Fitting a nanobody to a helical patch on a Bacteroidota RNA-binding protein

This site asks a binder to handle greasy and polar chemistry side by side. Its mostly helical surface mixes methionine, leucine and tyrosine with serines and charged residues, so a nanobody has to cover the nonpolar parts without leaving buried polar groups short of partners.

The target is an RNA-binding protein from Bacteroidota, possibly just one domain of it: MDNRGNNQTTLKEALKAMLEHYKLKGKLNQSRIRHQWEEMMGPSIANYTRDIKLYQGKLFIIIDSAPLRQELSYGKEKIKRLLNEQLGEEAIQEVIIR

The starting nanobody is: QVQLQESGGGSVQAGGSLRLSCVASGSTSSILIMDWYRQAPGKQRELVAGIAGDTNIKYGDFVKGRFTISRDNAKNTVYLQMDSLKPEDTAVYYCAASRFDPESGAQIYWGHGTQVTVSS

Backbone model:
């Protein structure tokens, strides 16, 4: 019997599965944030939101309007708090308005 | 504390034109976005056109160059020029104005709506 091969293969398979789960969770959280954004901000602000990306705890919100970017930037901490509450976890560490 | 008054709706034949106006009054100094939305019976409200600040304009996909939004900030007024109207454009058209406050969040104000009817 060869326990070394099984143990190494099982550890590599477990790490791969964990990485795939983490990747899928990130995509799910990004999708939930996109949906919640319109409910939170209303349809008009959502229409000026070109894209929302979540990457390594950073939430990038791409805004088509300079005056809107400026106003939203003042509210970054509130945006972070409300979205993390809706997710039920601290998935967002920093909000970046571009 | 923002009041919106639409005008310019009515009935036209297909291919015709209408110009809608919306005047904002009250606490207007921090309005960032003014929009036109429409709602036909049995349908969800949809964006027709919006303008943020002076220059950032969005149109709904169905507009396809037929409508033009413009804004006169001195008069707190937004306009929608609607050309090449189709029966599918029949709806109540609503003016909306939006602001964002970092502490209280997004605020949106709606007008009463104006009916646009396009006959074939």

Nothing here is measured in a lab; every structure and every effect is a computer prediction. Numbering runs sequentially along each chain rather than following an antibody scheme.

At the start, the binder's CDR1 lies against target Ser44, Ile45, Tyr48 and Glu71, and its CDR2 meets Tyr48 and the loop residues Asp64 and Ser65. CDR3 reaches target Met41 and the helix running through Glu71 to Lys78. Each candidate is compared with the parent, meaning the best design so far.

With K58R in CDR2, predicted affinity falls. The binder's Lys58 rests against target Tyr48 and forms a salt bridge with Asp64, whereas the arginine version cannot be placed reliably on the target. The positive charge is retained, so the broader guanidinium group may simply fit less well.

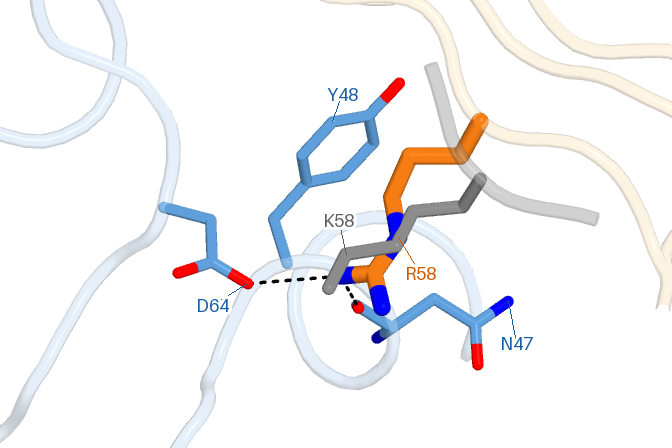
K58R beside target Asn47, Tyr48 and Asp64, with the old side chain in gray, the new one in orange and target residues in blue. Only one of the repeated predictions is pictured each time, with dashes for its possible hydrogen bonds; the description keeps to bonds found in a majority of the models.

L32M+P102I also lowers predicted affinity. In the parent, Leu32 in CDR1 touches target Glu71 and Pro102 in CDR3 touches Tyr74. Both replacements are hydrophobic but differently shaped, and with no dependable model of the new complex, neither can be singled out.

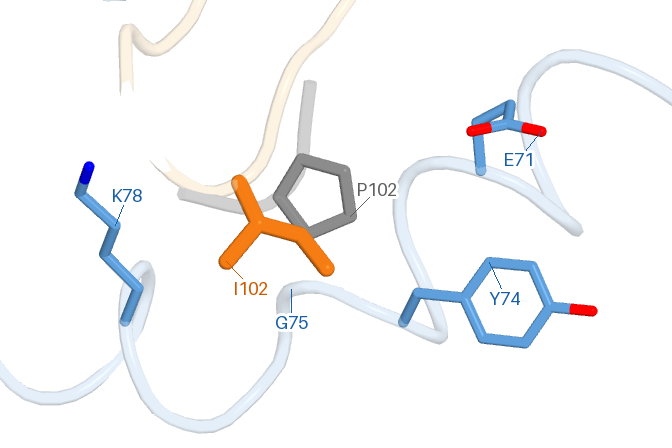
P102I near target Glu71, Tyr74, Gly75 and Lys78.

For A106M in CDR3, predicted affinity is far lower. The methyl group of binder Ala106 sits against target Met41, and the mutant has no trustworthy binding mode. A long, flexible side chain probably needs more room than this spot offers.

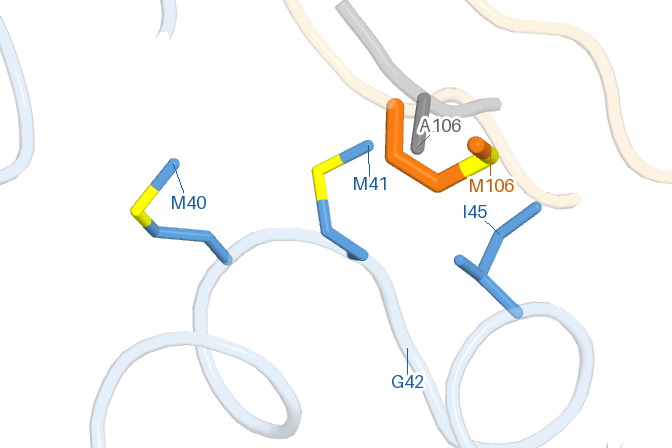
A106M with target Met40, Met41, Gly42 and Ile45.

F100N, also in CDR3, sends predicted affinity sharply down. The binder's Phe100 ring nestles among target Met41, Glu71, Leu72 and Gly75, where glycine's lack of a side chain leaves space on the helix. Asparagine gives no well-defined complex, plausibly because a small polar amide cannot cover that surface.

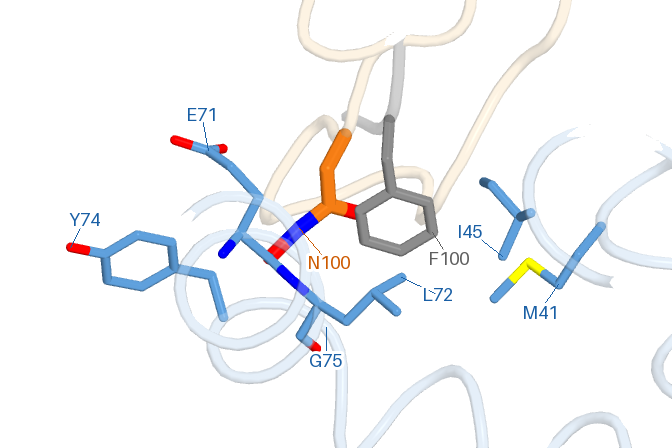
F100N among target Met41, Ile45, Glu71, Leu72, Tyr74 and Gly75.

Predicted affinity falls steeply with F100M+G105A. The same ring is replaced, while binder Gly105, which only grazes target Lys78, gains a methyl group. The resulting placement is uncertain. Methionine may be a poor substitute for a flat ring, but alanine could also restrict the CDR3 backbone.

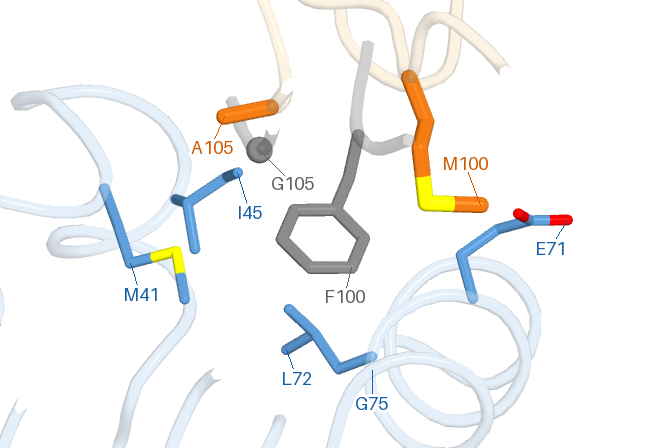
The F100M+G105A variant laid onto the earlier design's pose, with target Met41, Ile45, Glu71, Leu72 and Gly75.

N56V in CDR2 gives lower predicted affinity. Binder Asn56 hydrogen-bonds to the backbone of target Asp64, touches Ser65, and uses its own backbone to bond with Tyr48. Valine has no side-chain hydrogen bond to offer, a loss that may go uncompensated in this parent, though the new complex is too uncertain to tell.

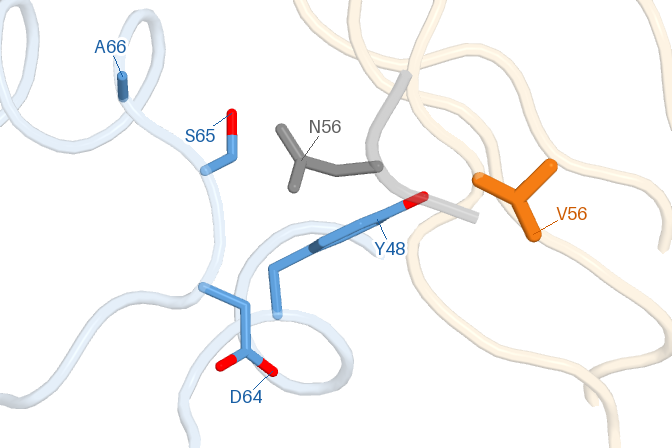
N56V laid onto the earlier design's pose, next to target Tyr48, Asp64, Ser65 and Ala66.

F100S brings a large drop in predicted affinity. Serine is far too short to reproduce the ring's contacts with target Met41, Glu71, Leu72 and Gly75, and no convincing docked arrangement emerges. As with asparagine, the likely cost is lost nonpolar coverage.

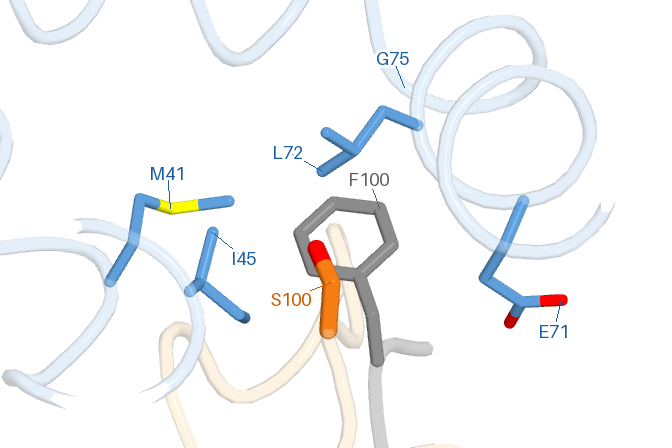
F100S facing target Met41, Ile45, Glu71, Leu72 and Gly75.

I108V leaves predicted affinity about where it was. Binder Ile108 in CDR3 leans on target Pro43, while the shorter valine only brushes Met41 and Gly42. The proline contact seems to contribute little, and the parent keeps its isoleucine.

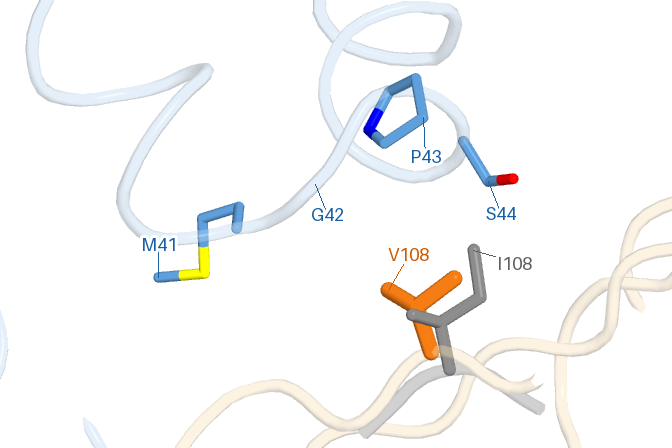
I108V alongside target Met41, Gly42, Pro43 and Ser44.

Predicted affinity is much lower with K58E. The binder lysine that paired with target Asp64 and lay against Tyr48 becomes an acid, and the complex no longer models reliably. Repulsion from Asp64 is a reasonable explanation for a loss greater than arginine's.

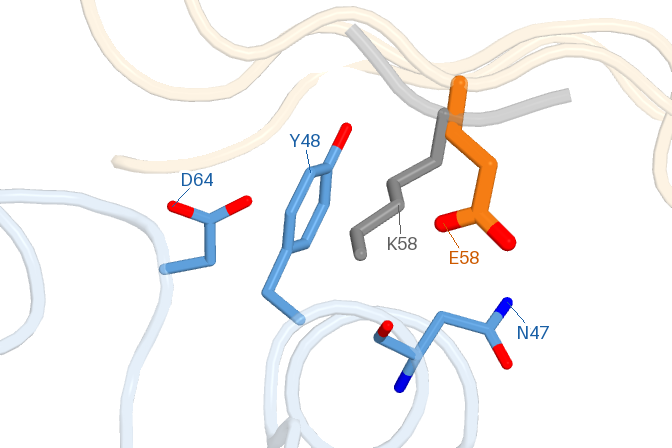
K58E close to target Asn47, Tyr48 and Asp64.

L32Y+D35T, both in CDR1, makes no real difference to predicted affinity. Binder Tyr32 keeps leucine's contact with target Glu71 and adds a hydrogen bond to it, while Thr35 bonds to Ser44 as aspartate did. Elsewhere, binder Asn56 loses touch with target Ser65. The extra hydrogen bond brings no net gain, and the pair is not kept.

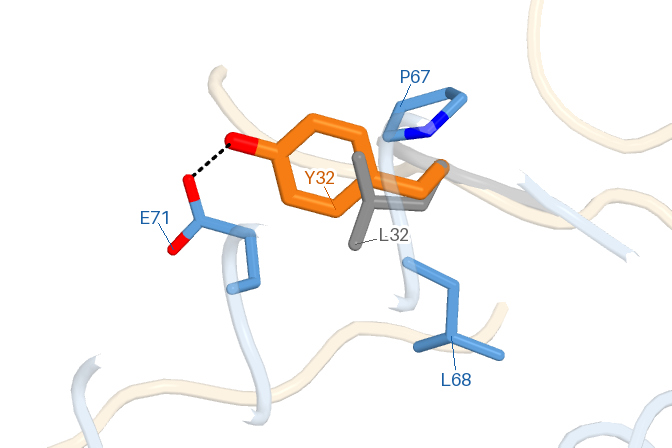
L32Y with target Pro67, Leu68 and Glu71.

With P102A, predicted affinity rises, and this candidate becomes the parent. Binder Ala102 touches target Tyr74 just as proline did, so the contacts do not explain the gain. Removing proline's ring may let CDR3 settle more comfortably against the helix.

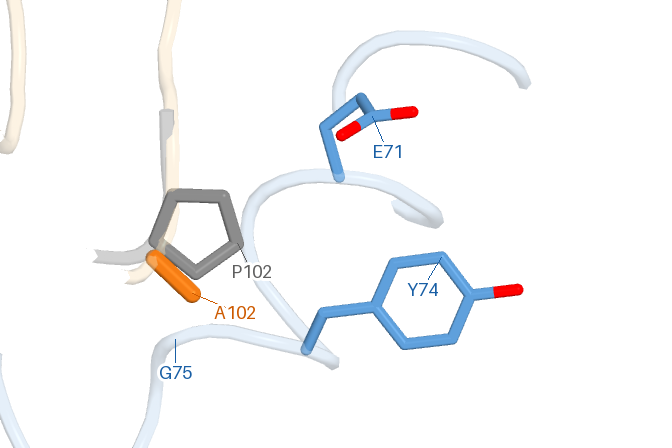
P102A beside target Glu71, Tyr74 and Gly75.

K58S cuts predicted affinity heavily. In this parent, binder Lys58 lies along target Asn47, Tyr48 and Asp64 and still makes its salt bridge. The serine version has no dependable placement. Taken with arginine and glutamate, this suggests that lysine's reach, slim shape and charge suit the spot together.

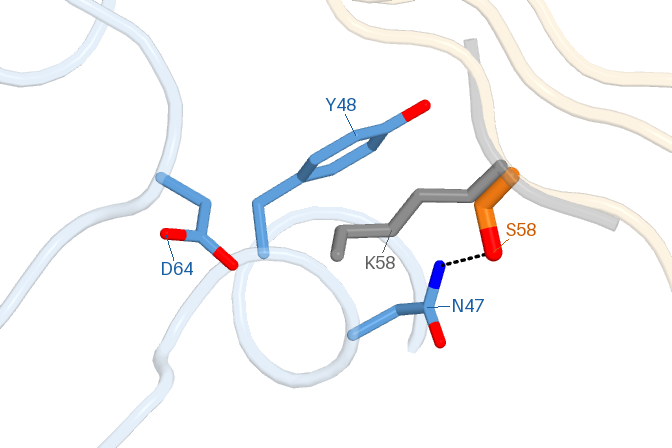
K58S near target Asn47, Tyr48 and Asp64.

Predicted affinity falls with D35N. Binder Asn35 preserves aspartate's hydrogen bond to target Ser44, but the binder's framework residue Tyr37 loses its bond to target Asn47. Since neutral threonine was tolerated alongside L32Y, charge alone is an unlikely explanation; the amide may disturb the local hydrogen-bond geometry.

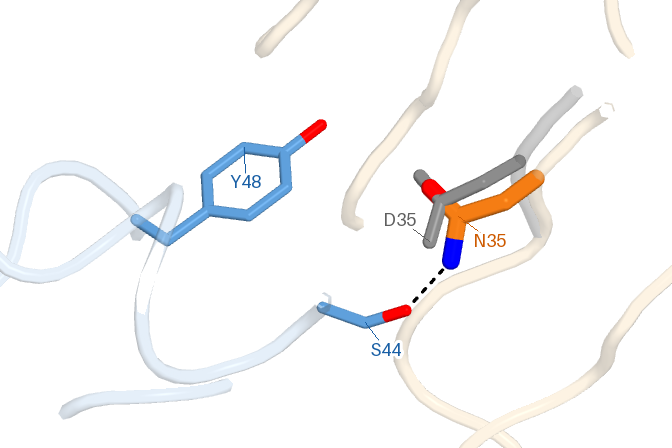
D35N with target Ser44 and Tyr48.

F100Y raises predicted affinity and is carried forward with P102A. Binder Tyr100 keeps the ring's contacts with target Met41, Glu71, Leu72 and Gly75, though not the one Phe100 makes with Ile79 in the parent. No new hydrogen bond appears, so the source of the gain is unclear. The series at this position does point to a preference for an aromatic ring.

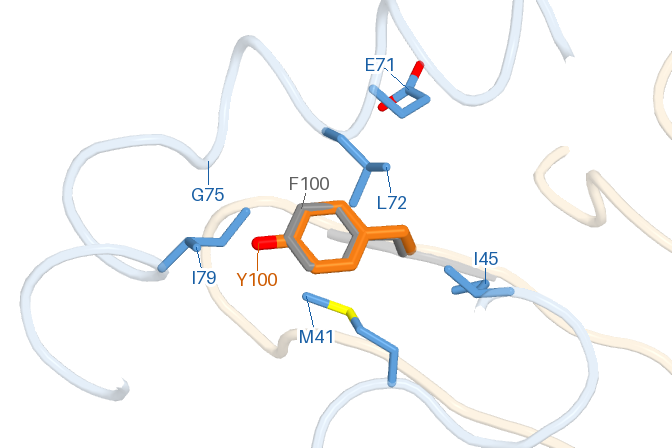
F100Y among target Met41, Ile45, Glu71, Leu72, Gly75 and Ile79.

For N56V+E103L, predicted affinity is far below the parent's. The binder loses the Asn56 amide that bonds to target Asp64, and also changes Glu103 in CDR3, whose backbone bonds to target Lys78. Leucine could in principle keep a backbone bond, but the complex is too poorly defined to check or to divide the blame.

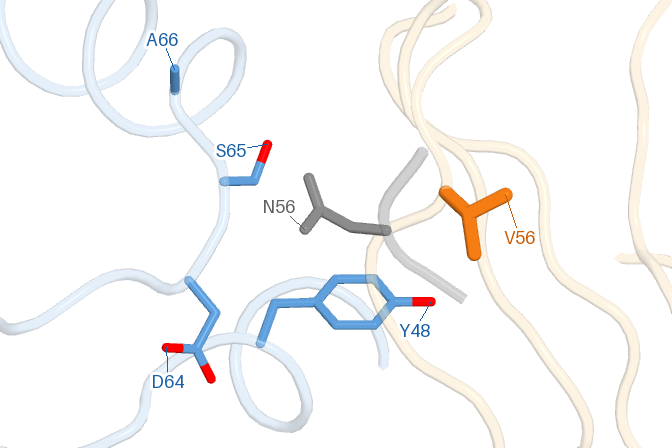
N56V, from the N56V+E103L candidate, near target Tyr48, Asp64, Ser65 and Ala66.

N56V alone on this parent also makes predicted affinity fall sharply. Binder Val56 holds no lasting contact where asparagine met target Tyr48, Asp64 and Ser65. The interface rearranges: binder Ile57 now touches Tyr48 and Ser65, and binder Asp35 bonds to Tyr48. Meanwhile binder Ile33 leaves target Ser44, and binder Tyr37 loses its Pro43 contact and its side-chain bond to Ser44. A large loss therefore does not require E103L.

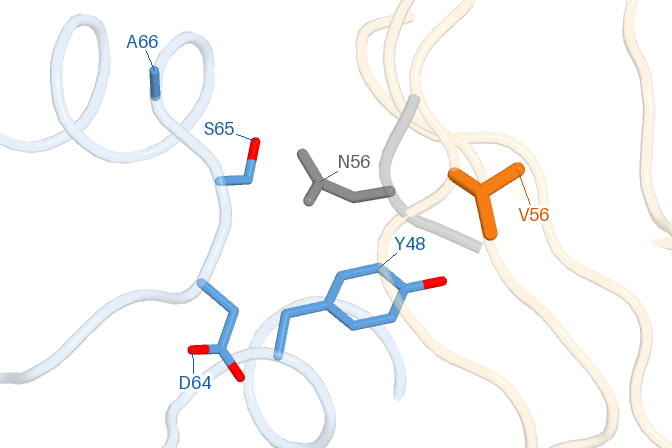
N56V as a single mutation, with target Tyr48, Asp64, Ser65 and Ala66.

With N56V+R99T, predicted affinity is higher, and both mutations enter the parent. Binder Val56 now sits against target Tyr48, Asp64 and Ser65, replacing asparagine's hydrogen bonds with close packing. In CDR3, Thr99 only skims target Ile45, as arginine did. Binder Leu32 gains target Pro67, while binder Tyr37 gives up its Pro43 contact and its side-chain bonds to Ser44 and Asn47.

Because N56V alone does so poorly on the same parent, R99T makes the difference in this pairing, although its own contacts do not show how. It may shift CDR3 and the overall seating so that valine fits. R99T is not tested alone, so whether valine adds anything is unknown.

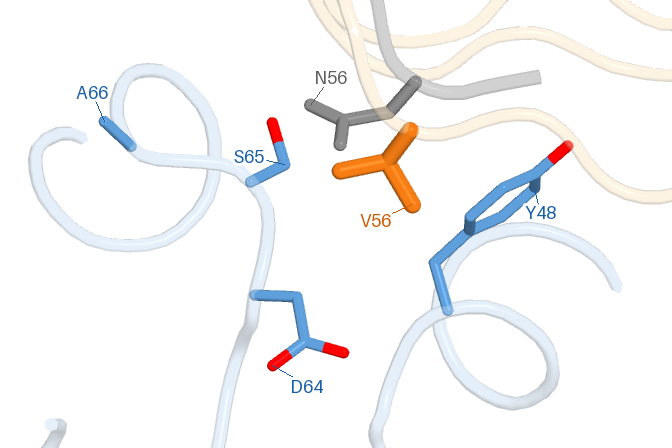
N56V, from the N56V+R99T candidate, beside target Tyr48, Asp64, Ser65 and Ala66.

S98F+A106P, both in CDR3, produces a steep fall in predicted affinity. In the parent, binder Ser98 hydrogen-bonds to target Ser44 and Ala106 touches Met41; the mutant cannot be positioned with any certainty. Phenylalanine removes a hydroxyl and adds considerable bulk, while proline constrains the backbone.

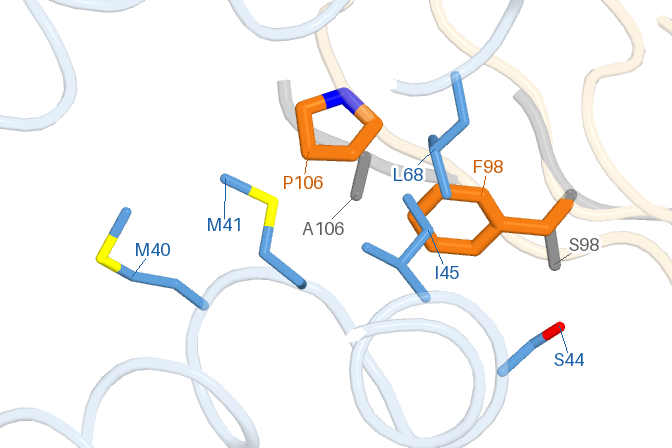
The S98F+A106P variant laid onto the earlier design's pose, with target Met40, Met41, Ser44, Ile45 and Leu68.

A106P by itself leaves predicted affinity essentially unchanged and is not adopted. Binder Pro106 touches target Met41 as alanine does, so a compact residue seems acceptable where the long methionine was not. That points to S98F, alone or in combination with proline, as the cause of the preceding loss.

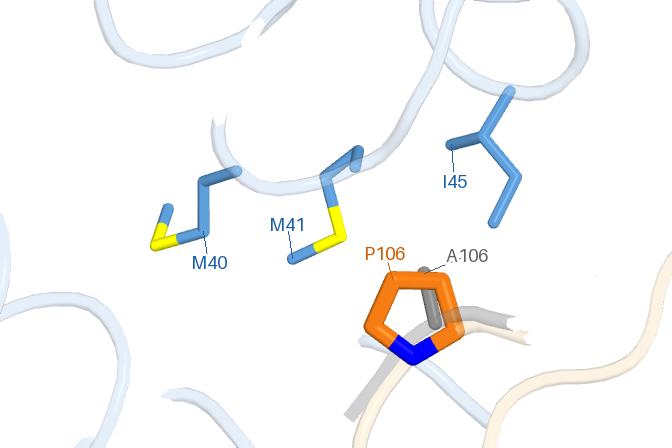
A106P next to target Met40, Met41 and Ile45.

The best design overall carries N56V+R99T+F100Y+P102A. Its predicted affinity is far higher than the starting nanobody's, and its interface is modelled with confidence. Its sequence is: QVQLQESGGGSVQAGGSLRLSCVASGSTSSILIMDWYRQAPGKQRELVAGIAGDTVIKYGDFVKGRFTISRDNAKNTVYLQMDSLKPEDTAVYYCAASTYDAESGAQIYWGHGTQVTVSS

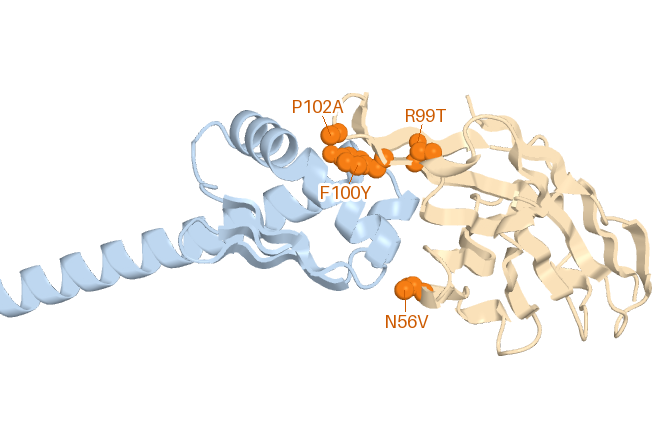
The whole final complex, with the target in pale blue, the binder in pale orange and side chains that differ from the start as orange spheres.

For this target, the predictions favor an aromatic ring at binder position 100, with tyrosine the best tried, covering target Met41, Glu71, Leu72 and Gly75. Around it they favor compact side chains: alanine at binder position 102 against target Tyr74, and alanine or proline at 106 against Met41. The backbone of binder Glu103 holds target Lys78.

Target Ser44 is best served by small hydrogen-bonding partners, here binder Asp35 and Ser98. Target Tyr48 is surrounded by binder Ile33, Ala52, Val56 and Lys58, with hydrogen bonds from Asp35 and the backbones of Gly50 and Ile51. Lysine is preferred to every replacement tried at 58, although the final model shows it against target Asn47 and Tyr48 without the Asp64 salt bridge. Binder positions 32 and 108 appear more forgiving.

The predictions argue against small polar residues at binder position 100, a long side chain at 106, asparagine at 35 and probably a bulky ring at 98. They favor valine at 56 only in company with threonine at 99, so those two mutations should travel together.